# Exploring a minibinder's interface with an alpha/beta hydrolase

The surface this binder covers is an exposed beta strand of an alpha/beta hydrolase, together with the helices and loops around it. It offers backbone hydrogen bonding, aromatic side chains to pack against and several arginines.

Target sequence: MRETVVIVDGSEQPSTNLRDGLAQRWLILEPRLDDFTAGAEEQLAAAVGPLASGQYGLIGVSAGASVAIQHARRSPERVTALVLVAPLAIRPAGDALSGGATDLESSLGEIQCPTLVVFGQADTRVAPEAASIYRSRIPNCNIAFVYDAGHHIAAERPQALLNLVGDYLERRETFIVQNRSGAINP

Starting sequence of the 68-residue minibinder: MEILNEKEYPFLKDLDKFPVFDDFMLILVNFKKPNSDEDTLVYLYKHGGKYYAFDSDEEAYEFIESLQ

Predicted structure:
């Protein structure tokens, strides 16, 4: 029985290589959302609520990362692993703007699942300071850099991204969280 | 385990431009070696001004725990 992976892809260039590669091993669900703003998480939750398995890996790409973060926070028993690819989910570092961006950053610590955050080394859209915020606030967080890739990692280094994400989704609880936080035997 | 040299691995200088994680345990780096189309993935740990590369998180953890 193949496990489900849910993809929230908010990038301008579809992450087709990632989706198609993962589909060899996973049942892929990519819900259609109206946008990637605060209300989008409710649409995601409605789309995944009927899943018989009850649990899935969750991937948020670019603008989709904010929706994925909110869903992982709100539905911790549903999301077995979180992967953020070139995430545009948090405000630029050092911005004291009140409101939504501050709330999202402060809620990162509520994410309970193992989390991988992947950056393209040459990405000019994602502030590098965001990596330290994810790493310091998400309890079980790994940071990965893919060299010779900008913002559209799936298009620029498709095999590197597929291997990294696929391996992480497979090893999630056994890989990091279980060994560091008091392992639960499978 | 391999201790990486910034002169041989120039990408290590780019890592210093990010908020380098004084307290980070592991970082994953995927790159292509200069004369290969093959992807290489390493677990990278910065400690004492050196970069340590491991093929697995188990090897990296054993090393990190040995420093305690």
């Amino acid at each position: 029985m193949r496990e489900t992976v849910v993809i929230v892809d908010g990038s301008e260039q579809p992450s087709t290589n990632l989706r198609d590669g993962l589909a060899q091993r996973w049942l892929i669900l990519e819900p259609r959302l109206d946008d990637f703003t605060a209300g989008a998480e409710e649409q995601l939750a409605a789309a995944v609520g009927p899943l018989a398995s009850g649990q899935y890996g969750l991937i948020g790409v670019s603008a989709g990362a904010s929706v994925a973060i909110q869903h992982a926070r709100r539905s911790p028993e549903r999301v077995t692993a979180l992967v953020l690819v070139a995430p545009l989910a948090i405000r630029p570092a050092g911005d004291a703007l009140s409101g939504g961006a501050t709330d999202l950053e402060s809620s990162l610590g509520e994410i309970q699942c193992p989390t991988l955050v992947v950056f393209g080394q040459a990405d000019t859209r994602v502030a590098p300071e965001a990596a330290s915020i994810y790493r310091s606030r998400i309890p079980n967080c790994n940071i990965a850099f893919v060299y010779d890739a900008g913002h559209h990692i799936a298009a620029e280094r498709p095999q590197a991204l597929l291997n990294l994400v696929g391996d992480y989704l497979e090893r999630r609880e056994t890989f990091i969280v279980q060994n560091r936080s008091g392992a639960i035997n499978p | 385990m391999e201790i990486l040299n910034e002169k041989e691995y120039p990408f290590l200088k780019d890592l210093d431009k990010f908020p380098v994680f004084d307290d980070f345990m592991l970082i994953l780096v995927n790159f292509k070696k200069p004369n290969s189309d093959e992807d290489t993935l390493v677990y990278l740990y910065k400690h004492g001004g050196k970069y340590y590369a491991f093929d697995s998180d188990e090897e990296a953890y054993e090393f990190i725990e040995s420093l305690q």

All structures and binding changes here are computed, not measured. Each trial mutates the template, meaning the best design so far. Every residue mentioned with a number above 100 is the target's, and the rest are the binder's.

## The paired strand and its surroundings

Binder L28 lies in the first strand, where its backbone hydrogen-bonds to target I143 and F145 and it packs against A144. If your budget covers only variants that improve binding, does L28Y qualify?

It doesn't; predicted binding goes down. The variant has no reliable placement on the target, so its contacts are unknown. Tyrosine may be too bulky or polar for this spot beside the paired backbones.

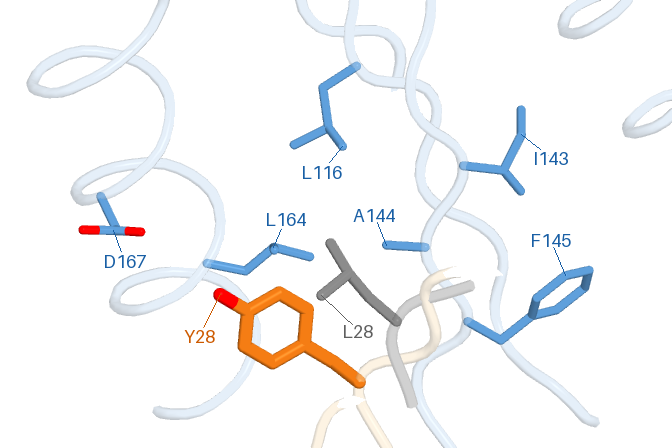
L28Y near target I143, A144 and F145, with the old side chain gray, the new one orange and target residues blue. In every panel, a dashed line is a polar contact in that particular model; some don't hold up in repeat predictions, and the text doesn't count them.

Loop residue P19 rests on target P128 and E129, while F31 in the first strand lies against Y147. Should P19K with F31L go into an affinity-maturation round?

No; the pair is predicted to undermine binding severely, and no convincing complex emerges. Losing proline's rigidity or phenylalanine's aromatic face could be responsible, but this trial cannot separate them.

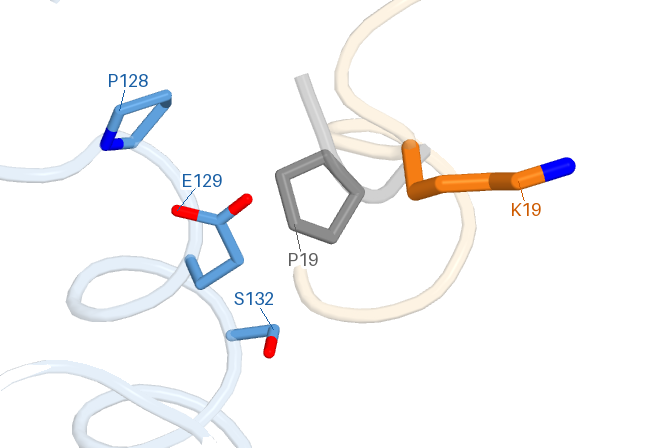
P19K, overlaid on the template's pose, beside target P128, E129 and S132.

D57, in the binder's helix, only grazes target F175. Would you expect D57R to bind more or less avidly than the template?

Less avidly, by prediction, and with an uncertain position on the target. So faint an original contact does not explain the loss.

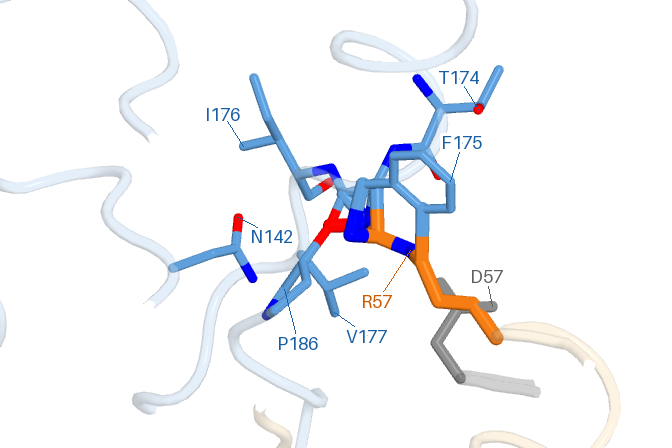
D57R with target N142, F175 and P186.

Loop residue F18 packs against target P128 and F145, whereas F21 has no stable partner. Strand residue N30 pairs its backbone with F145 and Y147, touches V146 and A160, and hydrogen-bonds to R157. What is the expected outcome of combining F18A, F21Y and N30W?

Binding is expected to be greatly impaired, and no dependable pose is found. Removing one packed ring while forcing a larger one into the strand pairing is a plausible cause, though no single mutation can be blamed.

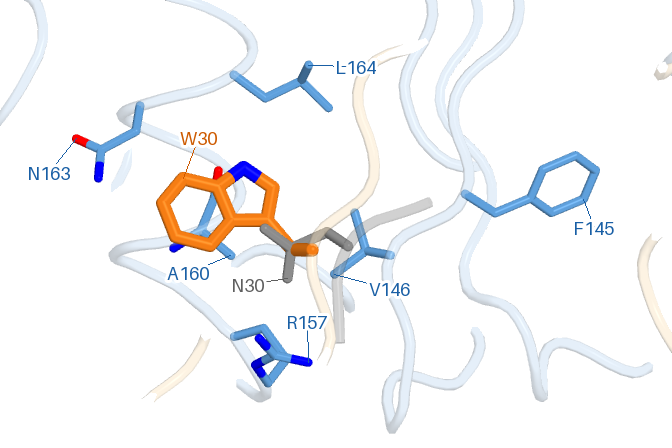
N30W among target F145, V146, R157 and A160.

P19G removes the proline ring that meets target P128 and E129. How would you characterise its effect?

Strongly unfavourable: modelled binding suffers, and the binder cannot be placed with confidence. Glycine offers less packing surface and more flexibility, which this version of the loop may tolerate poorly.

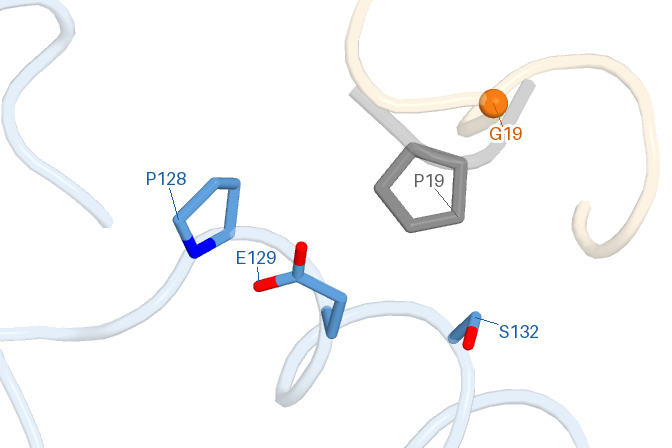
P19G, overlaid on the template's pose, near target P128 and E129.

## Around target F145 and R157

I27, in the first strand, leans on the ring of target F145. Does I27Y earn a place in a budget reserved for improvements?

It doesn't; predicted binding falls sharply, leaving no trustworthy pose. The space beside F145 may be too tight for another ring.

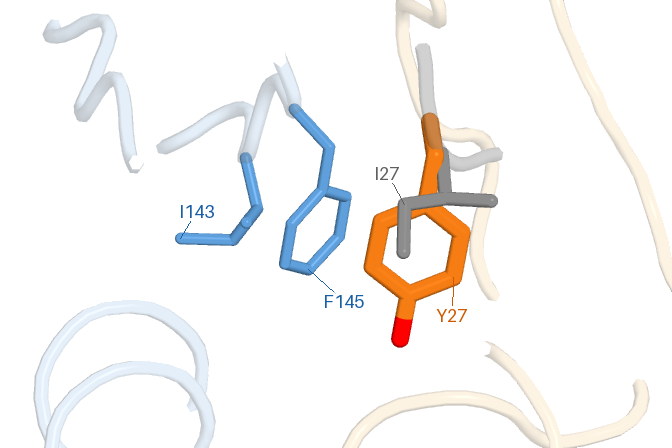
I27Y beside target I143 and F145.

I27F offers the same target F145 a ring without the hydroxyl. Should it go forward for maturation?

No; it too weakens computed binding, though less severely, and its placement is unresolved. Tyrosine's hydroxyl therefore seems to be only part of the trouble, with size or shape a likely remainder.

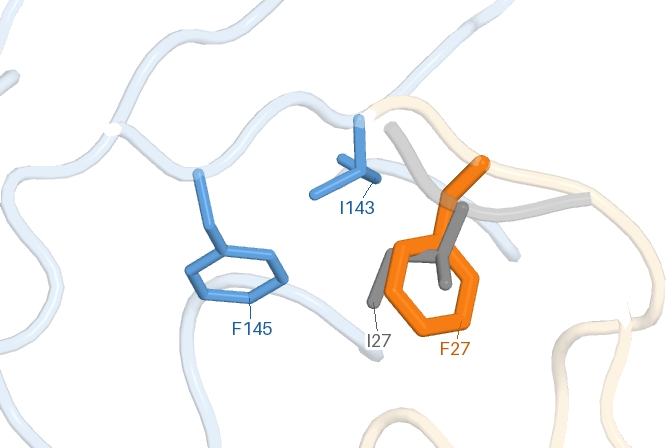
I27F beside target I143 and F145.

Loop residue D39 forms a salt bridge with target R157, and both touches A160 and hydrogen-bonds to its backbone. Does D39S bind more or less avidly than the template?

Far less avidly, the prediction says, with no well-defined complex. Serine is shorter and uncharged, which suggests that the carboxylate's reach and attraction to arginine matter here.

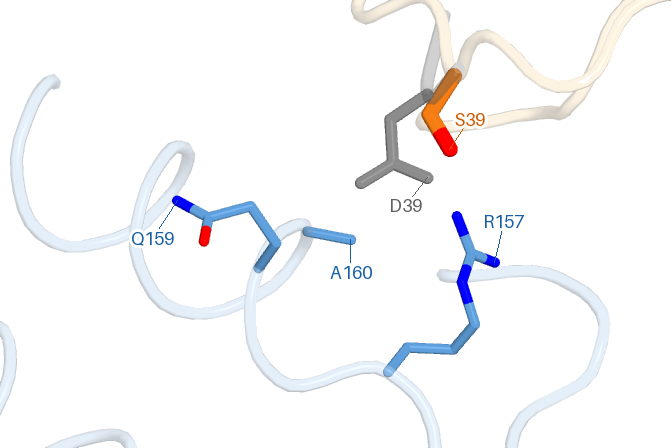
D39S, overlaid on the template's pose, with target R157, Q159 and A160.

V29, in the first strand, makes only glancing contact with target F145. How should V29Q compare with the template?

Its predicted binding is much impaired, and its pose is uncertain. The old contact explains little; perhaps valine supports the binder's own strand better than a flexible, polar glutamine does.

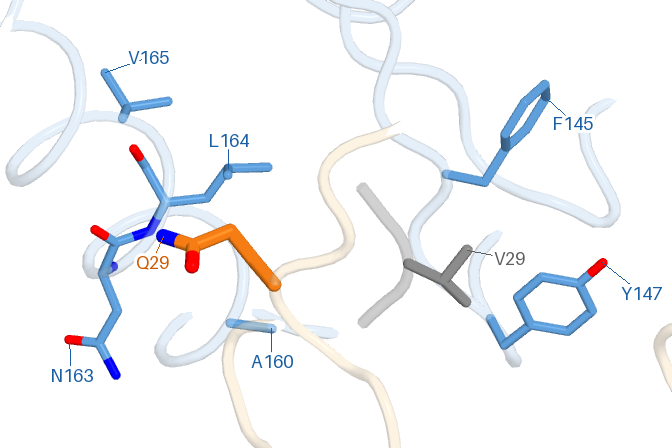
V29Q, overlaid on the template's pose, near target F145 and Y147.

I27 packs against target F145, while L28 covers A144 and pairs with the target strand. What is the effect of I27W together with L28I?

Unfavourable: computed binding suffers, and no reliable arrangement appears. Tryptophan fits the pattern of poorly tolerated rings at position 27, but the separate effect of L28I cannot be read from this pair.

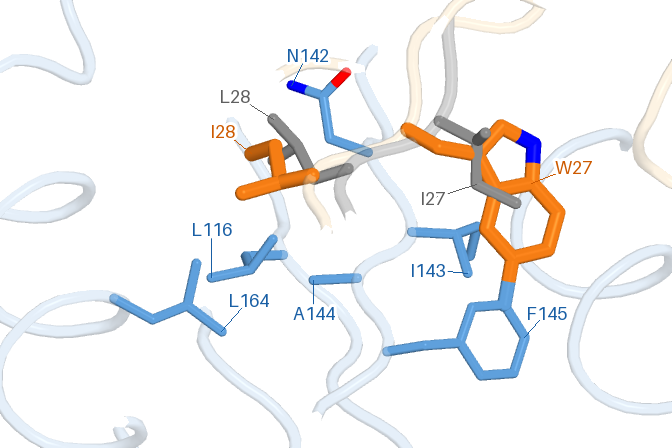
I27W and L28I with target I143, A144, F145 and L164.

Consider again I27, against target F145, and N30, which adds contacts with V146, A160 and R157 to its backbone pairing. Does I27V with N30V qualify for the budget?

It qualifies; predicted binding rises greatly, and this variant becomes the template. V27 packs against both I143 and F145. V30 keeps the backbone bonds to F145 and Y147 but gives up asparagine's other contacts. Elsewhere, V20 gains a backbone hydrogen bond to target S132, F21 meets F145 and M25 meets R135, while L41 leaves L164.

Valine is compact and branched at its beta carbon, which suits a strand, so it may let the two sheets meet more comfortably. The credit belongs to the pair.

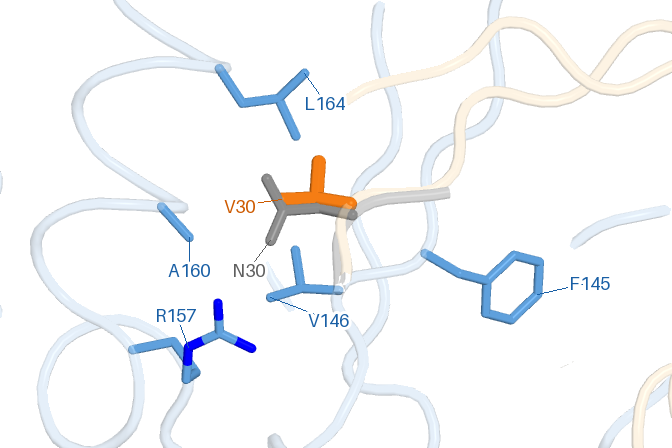
N30V with target F145, V146, R157 and A160.

## Along the binder's first strand

F24, at the start of the strand, originally touched target R135 but has no persistent contact in this template. Should F24L go into the maturation round?

It is optional; predicted binding seems unaffected, and the template stays. Leucine finds no steady partner either, which probably explains the indifference. Binder Y43 loses its hydrogen bond to target R171 without evident cost.

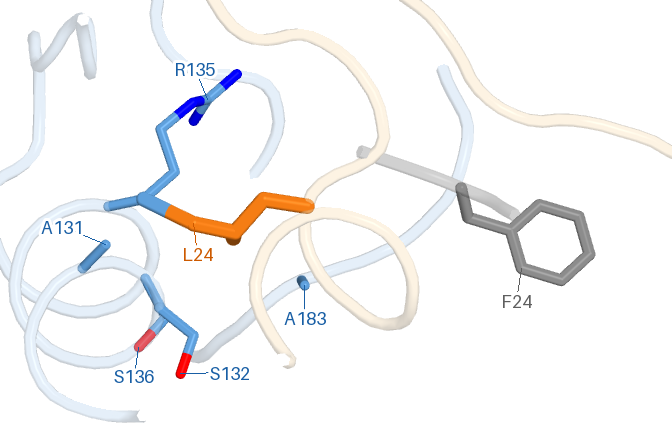
F24L, with the template overlaid on the variant's pose, near target S132, R135 and S136.

V30 pairs its backbone with target F145 and Y147, and Y43 in the second strand bonds to R171. Does a variant carrying V30P and Y43L bind more or less avidly?

Much less avidly in the model, which yields no credible pose. Proline lacks the backbone NH used in strand pairing, and leucine lacks tyrosine's hydroxyl. Disrupted pairing is the likelier cause, although neither mutation is tested alone.

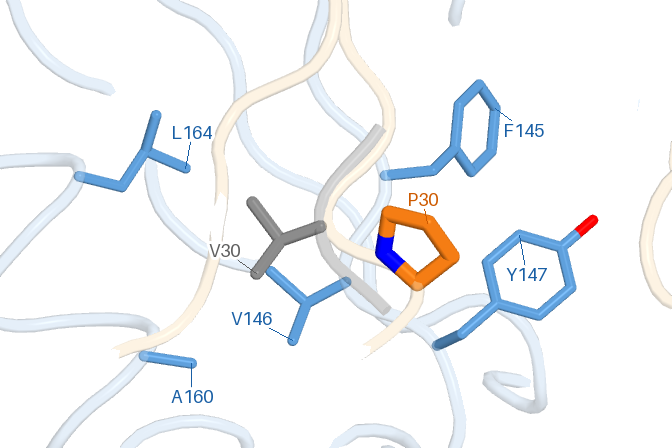
V30P, overlaid on the template's pose, beside target F145, V146 and Y147.

P19 touches target P128 and E129, F21 touches F145, and L28 sits over A144 in the paired strand. What do you expect from P19V, F21M and L28V together?

Binding is predicted to be impaired relative to the template. V28 preserves the strand contacts, but the binder shifts: V19 and L15 meet F145, M21 merely brushes S132, and V20 loses its hold on A131 and S132. The rearranged loop may account for the loss, as may the smaller side chain at position 28.

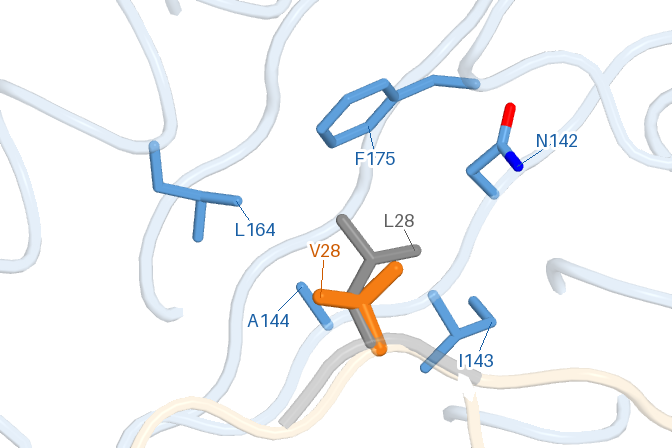
L28V with target I143, A144, L164 and F175.

L28I alone keeps the size of the residue over target A144 but moves its branch closer to the paired backbone. How would you characterise the effect?

Favourable: modelled binding improves, and L28I joins the template. I28 keeps the same backbone bonds and packing. Binder E58 gains a salt bridge with target R171, while V20 loses its backbone bond to S132.

The local contacts do not explain the gain, though isoleucine's preference for strands might. This mutation appeared earlier in a losing pair with I27W, on a different template, so a poor combination need not condemn each member.

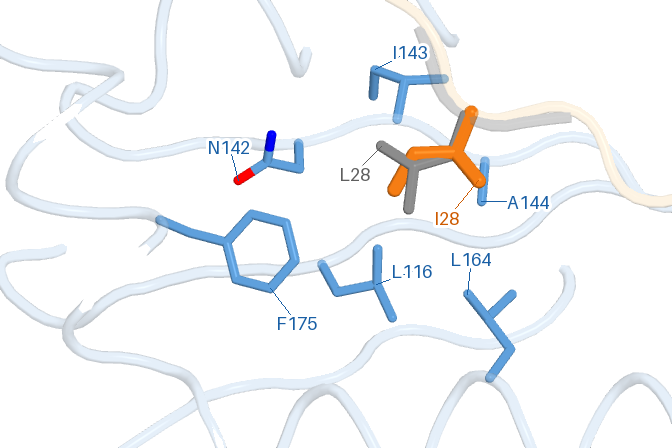
L28I with target I143, A144, L164 and F175.

## The loop by target S132 and the adjoining strand

F24 now skims target I184, N185 and P186. Does F24G merit a share of the budget?

It doesn't; predicted binding is flat, so the template is kept. G24 has no lasting contact, and the binder shifts to bring I28 against F175. D57 and E58 lose their salt bridges to R171, and I64 parts from I184. Those contacts may be dispensable, or the new packing may offset them.

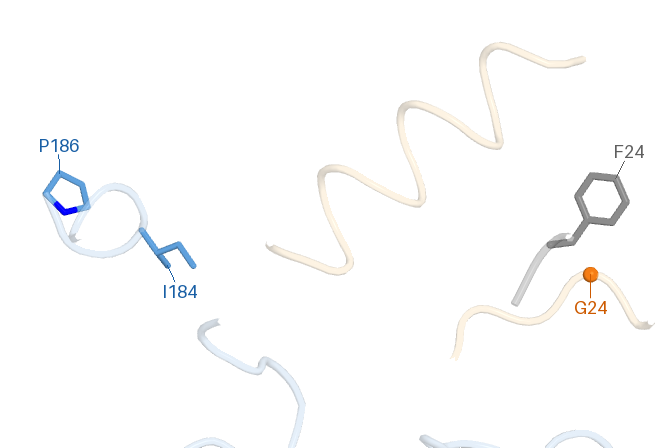
F24G near target I184 and P186.

In the template, F18 packs against target P128 and F145, P19 against P128 and E129, and F24 lightly meets the target's tail. Should F18P, P19G and F24G go into maturation together?

Yes; they boost predicted binding, and all three enter the template. P18 hardly reaches E129, but G19 makes a backbone-to-backbone hydrogen bond with S132, and G24's backbone bonds to R135. D22 also bonds to S132, L15 meets F145 and V20 moves from A131 and S132 to P128, while F21 leaves F145.

The loop appears to trade side-chain packing for hydrogen bonds. P19G alone was very damaging in the starting design, and F24G alone was neutral. Perhaps proline at 18 supplies rigidity while the glycines permit a new backbone path, but no trial isolates that effect.

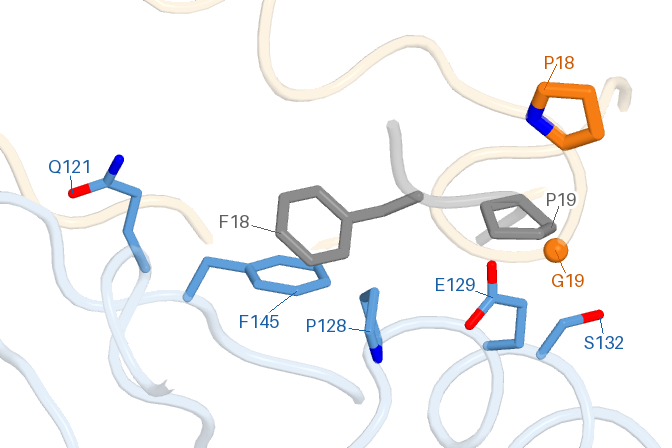
F18P and P19G with target P128, E129, S132 and F145.

I28 still pairs with target I143 and F145, and now packs against L164 as well as A144. Does I28V bind more or less avidly than the template?

Less avidly, by prediction, so isoleucine stays. V28 retains the backbone bonds and A144 but loses L164, while F11 gains a backbone hydrogen bond to Y147. Isoleucine's extra carbon probably supplies the reach that valine lacks.

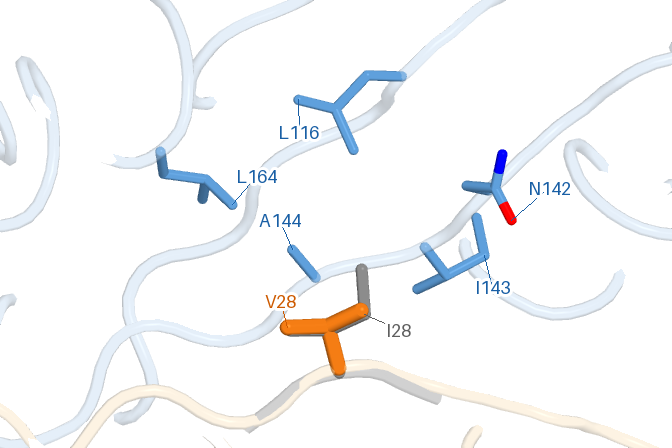
I28V with target I143, A144 and L164.

## The interface as a whole

The best design carries F18P, P19G, F24G, I27V, L28I and N30V. Its predicted binding is far better than that of the starting design, and its interface is modelled with confidence.

Final sequence: MEILNEKEYPFLKDLDKPGVFDDGMLVIVVFKKPNSDEDTLVYLYKHGGKYYAFDSDEEAYEFIESLQ

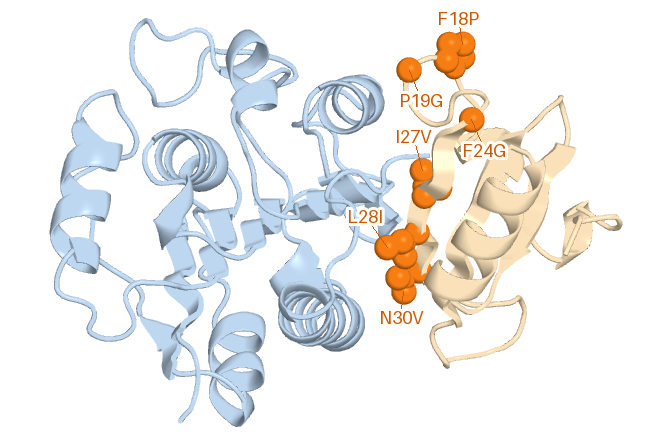
The final complex, with the target pale blue, the binder pale orange and side chains that differ from the start as orange spheres.

The predictions favour a binder that extends the target's sheet, with the backbones of positions 28 and 30 bonded to target I143, F145 and Y147. Compact, beta-branched hydrophobic residues suit this strand: valines at 27 and 30, introduced together, a retained valine at 29, and isoleucine at 28 to reach A144 and L164. Nonpolar side chains cover the target's rings, with L15, V20 and V27 on F145, and F11, V29 and F31 on Y147.

Around that core, they favour an acidic residue at 39 facing target R157, and a loop able to hydrogen-bond with S132 and R135, obtained here with P18, G19 and G24 as a set. Position 24 tolerates several side chains, and individual contacts with target R171 seem negotiable.

They disfavour aromatic rings at 27, tyrosine or valine at 28, glutamine at 29, serine at 39 and arginine at 57. Tryptophan and proline at 30 are also suspect, though each was tried only in combination. Glycine at 19 is favoured only in the company of other changes, so the loop is best judged as a unit.